The target is bacterial thioredoxin.

Target sequence: MAVTNVTDADFANETNEGLVLADLGAPWCGPCKMIAPVLEELDAEMSGKAKIVKLDVDQNPETAQEYGVMSIPTLLFFKDGELVDKKVGFKSREELAETLNQHQ

Starting nanobody binder, numbered sequentially along its chain: QWQLVESGGGLVQAGGSLRLSCTASGFTLSDYDNGWYRQTAGNEREWVAFIYRDGATFYADSVKGRFTISRDNAKNTVYLQMNSLKPEDTAVYYCATPDPSRGFRYSWGQGTPVTVSS

Predicted complex (target, then binder):
Amino acid sequence: MAVTNVTDADFANETNEGLVLADLGAPWCGPCKMIAPVLEELDAEMSGKAKIVKLDVDQNPETAQEYGVMSIPTLLFFKDGELVDKKVGFKSREELAETLNQHQ
Amino acid sequence: QWQLVESGGGLVQAGGSLRLSCTASGFTLSDYDNGWYRQTAGNEREWVAFIYRDGATFYADSVKGRFTISRDNAKNTVYLQMNSLKPEDTAVYYCATPDPSRGFRYSWGQGTPVTVSS
């Protein structure tokens, strides 16, 4: 399925359970466009193992501020609501899958 | 007020090289991510290269291996070294800096034109 869009209002709810990868980016950001298809493939691969969400920091600035995000894309990894890893910039599907597997 | 001024564009033959410069004023360029975009008439701006605050660099597939982005913090300037130029690299090149305090919206320069003749 497609990667789910989230907002500042529902971010905590959407990252609170299980293994979640949150992509904080913007649609006009070049590297964010590069990683978008990678995350769609990863979402399909990780169905049932991890949830992947994305948040548009232009329209939802509070989450980026809360996590001290200064660069996009920033990938936040949550396990049962706890931030367990953070990666900045483009990452390969293999690297992201490995990171998710390490935390579950 | 943030300002970005590009320079270094011009006419060059295919296979040649150019180095573009983008000098920032009103802010310290190295505190932010920086990038280059290009635009041909009637089209959207196309991302070319990006340099993150920590120095990591990323490139569009169409320029990878030919273009290099770099930054000189003492001069408050970001560069785009363009080698092995092709006619399809002809465009107006823009420097951009995303501003985290404005939802990562870009501040843009006015552009520097590059023409690559065959």

All structures and effects on binding described here are computed predictions, not measurements.

## Mutant 1: P98A

After P98A in CDR3, how well does the nanobody bind? Probably better than before, according to the prediction, so this mutant replaces the starting design as the baseline.

Neither proline nor alanine makes steady contact with the target here. Elsewhere, binder R53 gains a hydrogen bond to the backbone of target M70. Removing proline's rigid ring may let the loops settle differently, an indirect effect.

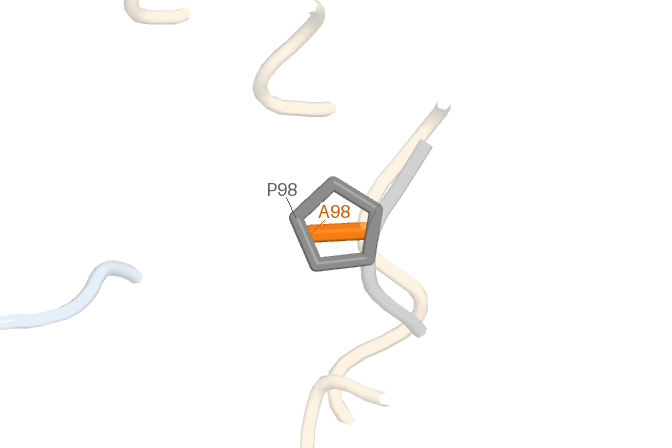
Binder mutation P98A, with the old side chain gray and the new one orange; target residues, otherwise blue, are too distant to appear. In every panel, a dashed line is a polar contact in that particular model; the text counts only contacts that most of the models share.

## Mutant 2: Y52R

Does Y52R in CDR2 damage the interface? Yes, predicted binding suffers badly, and the baseline keeps Y52.

The tyrosine lies against target S71, I72, V88 and G89 and hydrogen-bonds to the I72 backbone. With arginine, the binder cannot be placed reliably, so its new contacts are unknown. A long, positively charged side chain may suit this uncharged patch poorly.

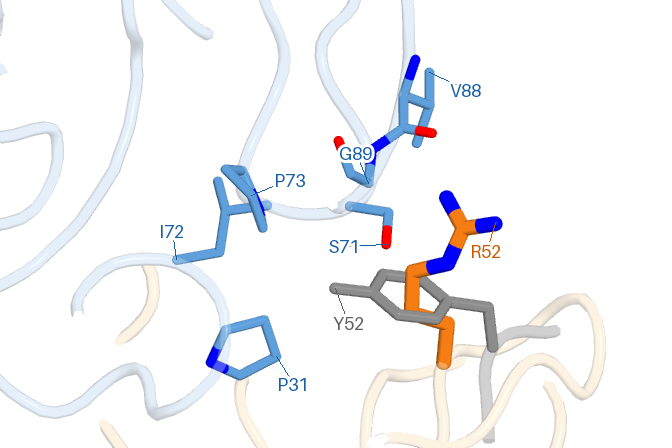
Y52R beside target P31, S71, I72, P73, V88 and G89.

## Mutant 3: D33S, F58S, F104Y

Is the combination of D33S, F58S and F104Y an upgrade over the baseline? No, it is a large predicted downgrade and is dropped.

Each CDR has a contact residue altered. In the baseline, D33 hydrogen-bonds to target S71, F58 rests on target F90, and F104 fits against the mostly hydrophobic patch of target V57, V69, M70, S71 and I72. The mutant has no dependable bound structure, and this result alone cannot divide the blame.

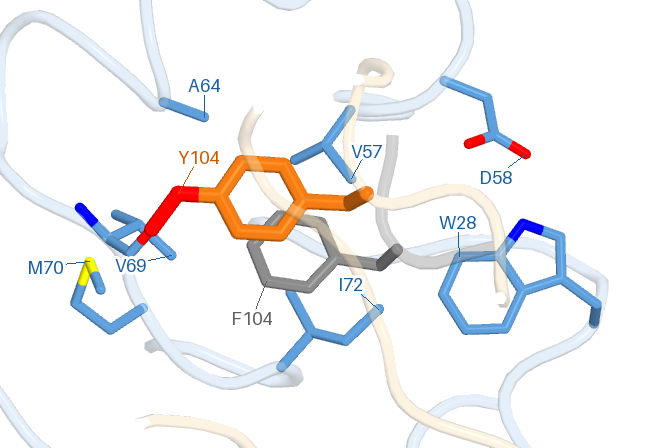
F104Y among target W28, V57, V69, M70 and I72.

## Mutant 4: D33S

In which direction does D33S alone, in CDR1, shift affinity? Sharply downward, by prediction, so D33 stays.

Aspartate touches and hydrogen-bonds to target S71, whereas with serine no convincing complex emerges. Serine is shorter and uncharged, and may be unable to replace the carboxylate as a partner for S71. This mutation is enough to produce a loss like that of mutant 3, though that does not clear the other two.

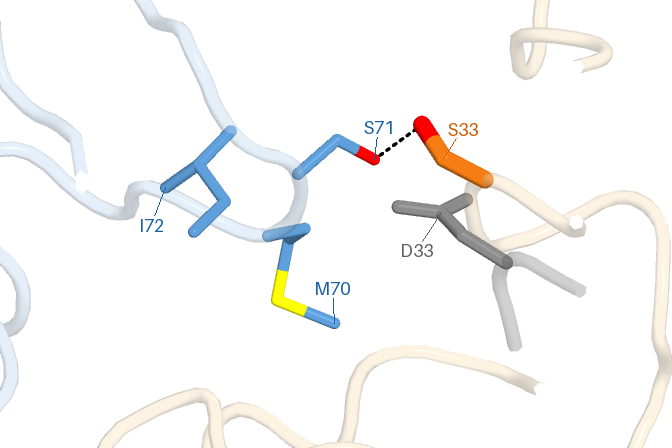
D33S next to target M70, S71 and I72.

## Mutant 5: A98P, G103P, F104Y

Is the nanobody a worse binder with A98P, G103P and F104Y, all in CDR3? Yes, it is predicted to bind worse, and none is kept.

P98 grazes target M70, and P103 leans on it. Y104 leaves the hydrophobic patch that phenylalanine occupies and sits on target A64 and Q65. Binder F58 gains contact with target M34, but Y52 stops resting against target I72, and R53 loses its hold on target M70. The prolines may redirect the loop, or the added hydroxyl may resist burial.

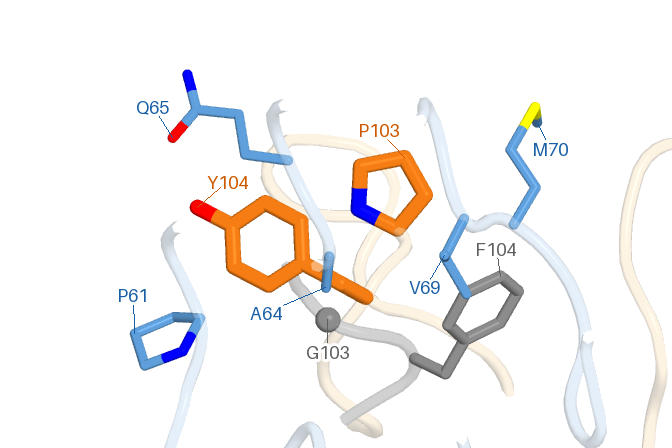
F104Y and G103P near target A64, Q65 and M70, with the old binder laid onto the new pose.

## Mutant 6: R53K, F104R, Y106N

Is a mutant with R53K, F104R and Y106N worth making for tighter binding? No, it is expected to bind worse, and the baseline stands.

In CDR2, K53 only brushes target M70 and S71, without arginine's hydrogen bond to the M70 backbone. In CDR3, N106 still meets target W28, but R104 finds no lasting partner. The binder shifts, making new contacts with target P31, W28 and I72. Vacating the hydrophobic patch is a plausible cost, although no mutation is isolated.

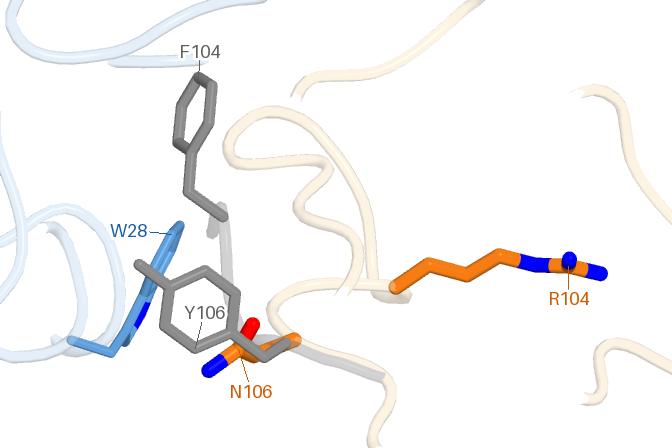
F104R and Y106N with target W28, the old binder superimposed on the new pose.

## Mutant 7: D33R, F58L, F104Y

How well does the nanobody bind after D33R, F58L and F104Y? Far less well, the prediction says, so all three are discarded.

No trustworthy bound arrangement is found. D33R reverses the charge beside target S71, F58L removes the ring against target F90, and F104Y brings a hydroxyl to a largely nonpolar surface. Mutant 4 makes position 33 a suspect, but any of the three could contribute.

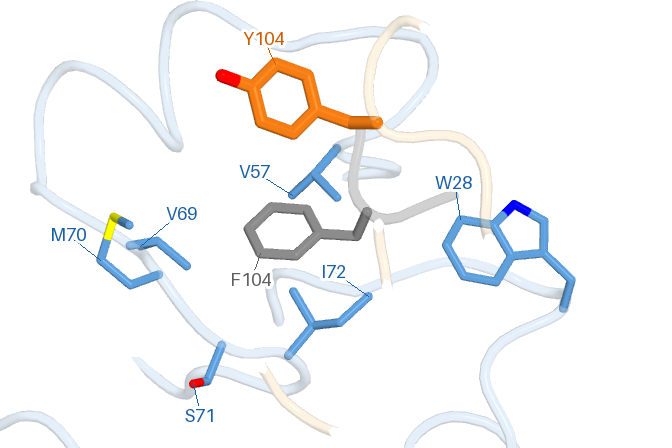
F104Y by target W28, V57, V69, M70 and I72, with the mutant laid onto the earlier design's pose.

## Mutant 8: Y106V

Does Y106V in CDR3 harm the interface? No, it is predicted to benefit binding, and it joins P98A in the baseline.

Valine touches target W28, as tyrosine does. Binder A98 now reaches that tryptophan too, and F58 adds contact with target P31, although binder R105 loses its salt bridge to target D58. A compact side chain may let the nanobody settle more snugly around the bulky indole ring.

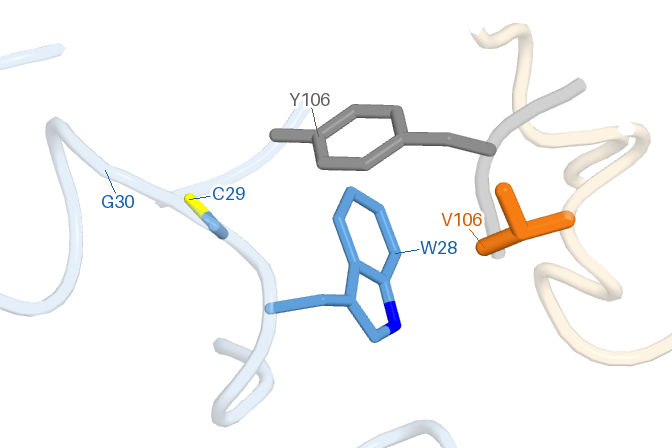
Y106V alongside target W28, C29 and G30.

## Mutant 9: R53Q

Does R53Q in CDR2 improve on the baseline? No, it is a predicted sideways move, and R53 remains.

In this baseline, arginine rests on target M70 without a steady hydrogen bond. The shorter, neutral glutamine only skims target M70 and S71, which suggests that the lost contact is worth little in this setting.

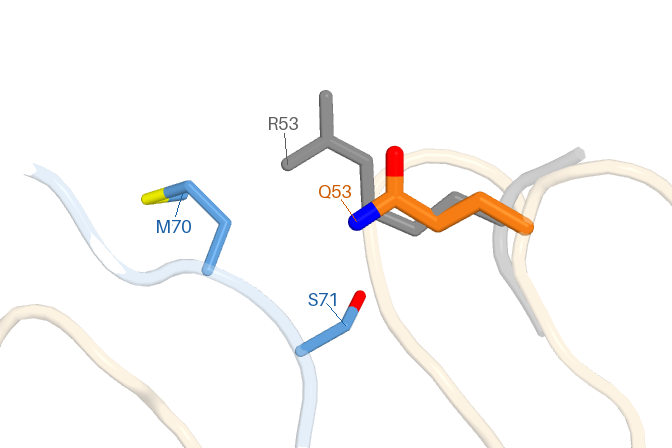
R53Q near target M70 and S71.

## Mutant 10: L29F, A98P, V106F

Which way do L29F, A98P and V106F together move affinity? Downward, as computed, leaving the baseline unchanged.

Position 29, in CDR1, has no stable target contact with either side chain. In CDR3, F106 stays against target W28, while P98 touches it more faintly than alanine does. Binder R53 gains a hydrogen bond to target S71. The fit around W28 may be poorer, but the mutations' separate effects are unresolved.

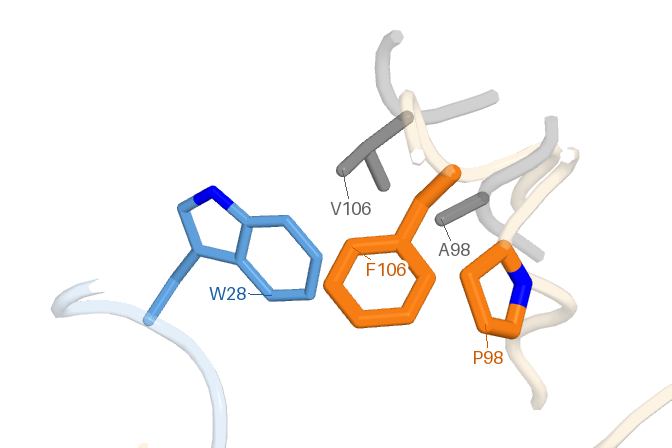
V106F and A98P around target W28.

## Mutant 11: D33E

Does the nanobody bind worse than the baseline after D33E? Yes, its modelled binding is weaker, so aspartate is retained.

Glutamate preserves the charge, the contact with target S71 and the hydrogen bond to it, and even adds a bond to the backbone of target I72. These contacts do not explain the loss. Perhaps the longer, more flexible side chain is costlier to hold in place.

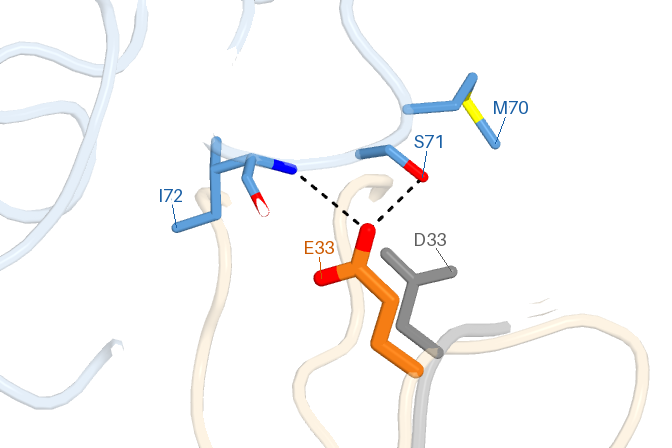
D33E beside target M70, S71 and I72.

## Mutant 12: R53W

Is R53W worth synthesizing if the goal is tighter binding? Probably not, since predicted binding looks unchanged, and the baseline keeps arginine.

Despite its size, tryptophan gives up the contact with target M70 and only grazes target S71. As with glutamine, this baseline seems to depend little on the side chain at position 53.

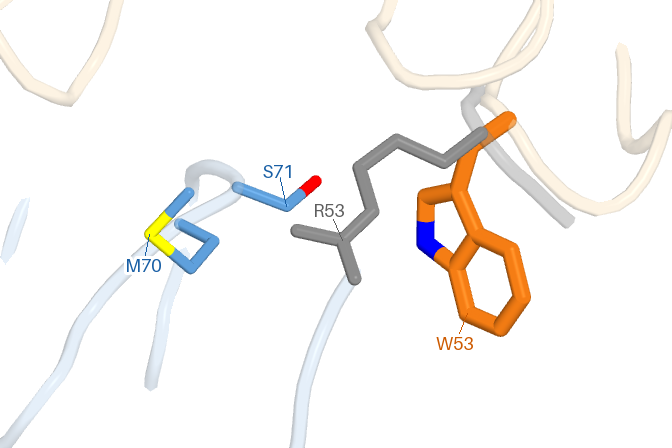
R53W with target M70 and S71.

## Mutant 13: Y52I

After Y52I, how does binding compare with the baseline? It is expected to be weaker, so Y52 stays.

Tyrosine here lies against target P31 and hydrogen-bonds to the backbone of target I72. Isoleucine touches target V88 instead, and binder D33 picks up a bond to the I72 backbone. That apparently does not compensate for a shorter side chain with neither a ring nor a polar tip.

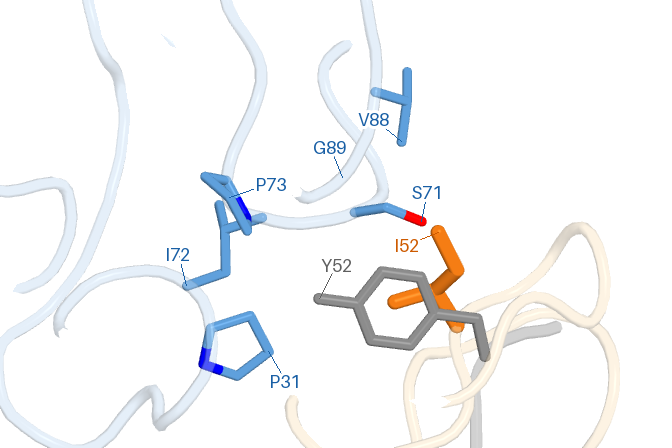
Y52I amid target P31, S71, I72 and V88.

## Mutant 14: V106F

Does V106F on its own damage the interface? Yes, binding is predicted to suffer, and valine is kept.

Phenylalanine still touches target W28, but binder A98 loses its contact there, while R53 gains a hydrogen bond to target S71. The larger ring may hold the neighbouring part of CDR3 away from the tryptophan. This mutation alone could account for the decline in mutant 10.

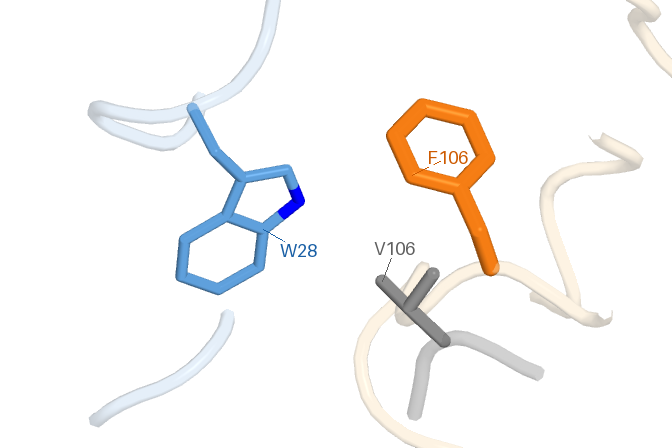
V106F next to target W28.

## Mutant 15: L29F, F58Y, A98P

Are L29F, F58Y and A98P together an upgrade? Yes, they are a predicted upgrade and enter the baseline alongside V106, undoing the earlier P98A.

F29 makes no steady target contact. In CDR2, Y58 keeps phenylalanine's contacts with target P31 and F90 and adds M34, while P98 rests on target W28 as alanine does. Binder R53 gains a hydrogen bond to target S71, and D33 keeps its own bond but sits less closely against that serine. Broader nonpolar coverage by Y58 may help, but no single mutation can be credited.

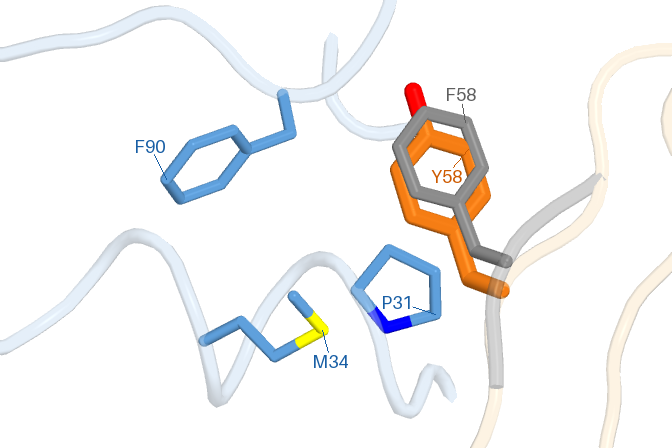
F58Y beside target P31, M34 and F90.

## Mutant 16: Y52E

In which direction does Y52E shift affinity? In neither, as computed affinity is about the same, and tyrosine stays.

Glutamate makes only glancing contacts, losing tyrosine's fit against target P31, S71 and I72 and its bond to the I72 backbone. Binder W47 also loses target P31 and M34, and R53 its bond to target M70. In exchange, D33 closes on target S71 and bonds to the I72 backbone, and F50 meets target W28. These gains may offset the losses.

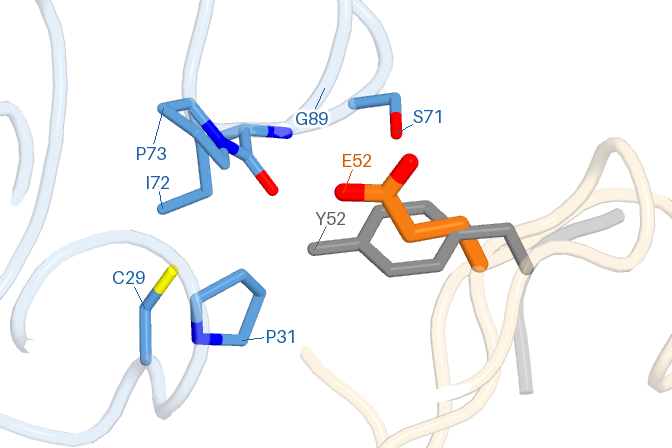
Y52E among target P31, S71, I72, P73 and G89.

## Mutant 17: R53F

Is the nanobody a poorer binder after R53F? Yes, it is predicted to bind worse, and the mutation is dropped.

In this baseline, arginine lies along target M70 and hydrogen-bonds to both its backbone and target S71. Phenylalanine's ring can form neither bond and merely brushes S71. Arginine makes neither bond in the baseline that tolerates glutamine and tryptophan, so there may now be more to lose.

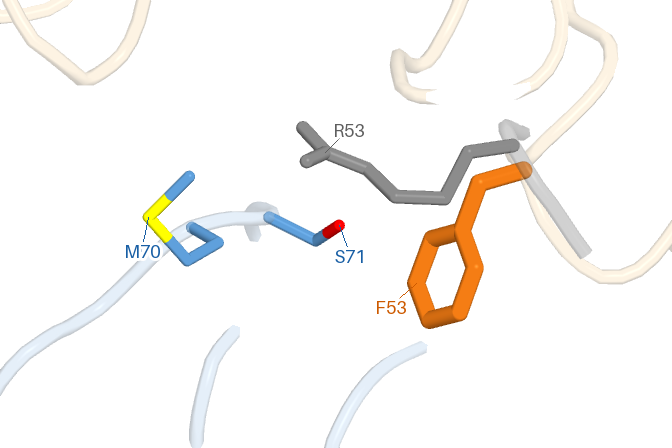
R53F by target M70 and S71.

## Mutant 18: G103M

Is G103M in CDR3 worth making for higher affinity? No, it is expected to bind far worse, so glycine remains.

Glycine lightly touches target V57, D58 and P61, whereas methionine settles on target A64 and Q65. Binder P100 loses target M70, although Y52 gains target G89 and the F104 backbone gains a hydrogen bond to target W28. The loop may need glycine's small size or backbone freedom.

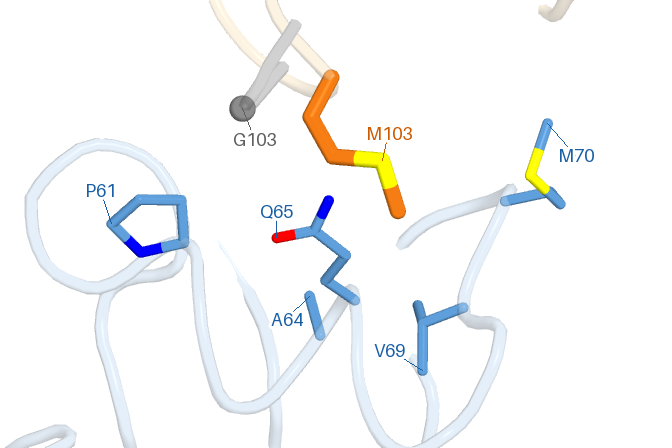
G103M near target P61, A64, Q65, V69 and M70.

## Mutant 19: V106W

How well does the nanobody bind with V106W? Much less well than the baseline, by prediction, and V106 is retained.

Both side chains touch target W28, so the contacts alone do not explain the drop. Tyrosine and phenylalanine also trail valine here, suggesting that large rings crowd this part of the interface.

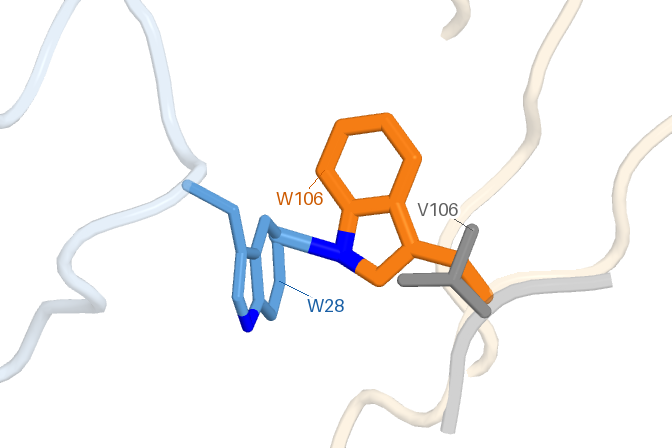
V106W alongside target W28.

## What the predictions favor

The best design is mutant 15, which differs from the start by L29F, F58Y and Y106V. Its predicted binding is far better than the starting design's, with moderate confidence in the modelled interface.

Final sequence: QWQLVESGGGLVQAGGSLRLSCTASGFTFSDYDNGWYRQTAGNEREWVAFIYRDGATYYADSVKGRFTISRDNAKNTVYLQMNSLKPEDTAVYYCATPDPSRGFRVSWGQGTPVTVSS

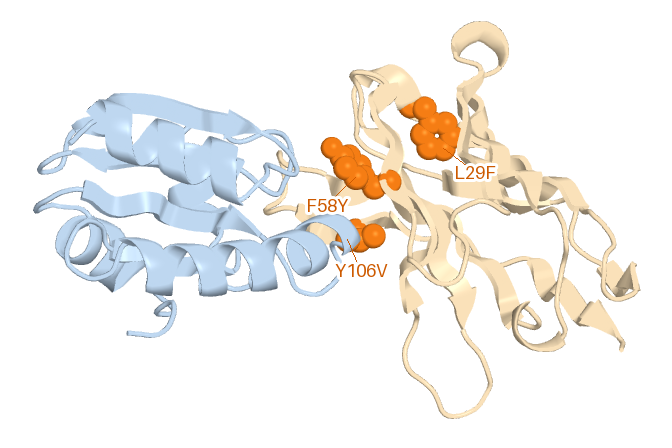
The whole final complex, target pale blue and binder pale orange, with the side chains changed by L29F, F58Y and Y106V as orange spheres.

The predictions favor a binder that hydrogen-bonds to the target loop from M70 to I72 and covers the nonpolar surface around it. Binder D33, Y52 and R53 supply those bonds. Position 33 does best with aspartate, over glutamate and especially serine. Position 52 accepts tyrosine or glutamate, but disfavors isoleucine and, strongly, arginine. Arginine at 53 appears to matter when it forms hydrogen bonds.

For nonpolar coverage, binder W47, F50 and Y58 gather aromatic rings around target P31, with Y58 extending to M34 and F90. F104 covers the patch including target V57, V69, M70 and I72. Every mutant with a more polar residue at 104 fares worse, though always alongside other mutations. Beside it, the predictions favor keeping glycine at 103, and at 106 they favor compact valine against target W28, avoiding bulky aromatic side chains.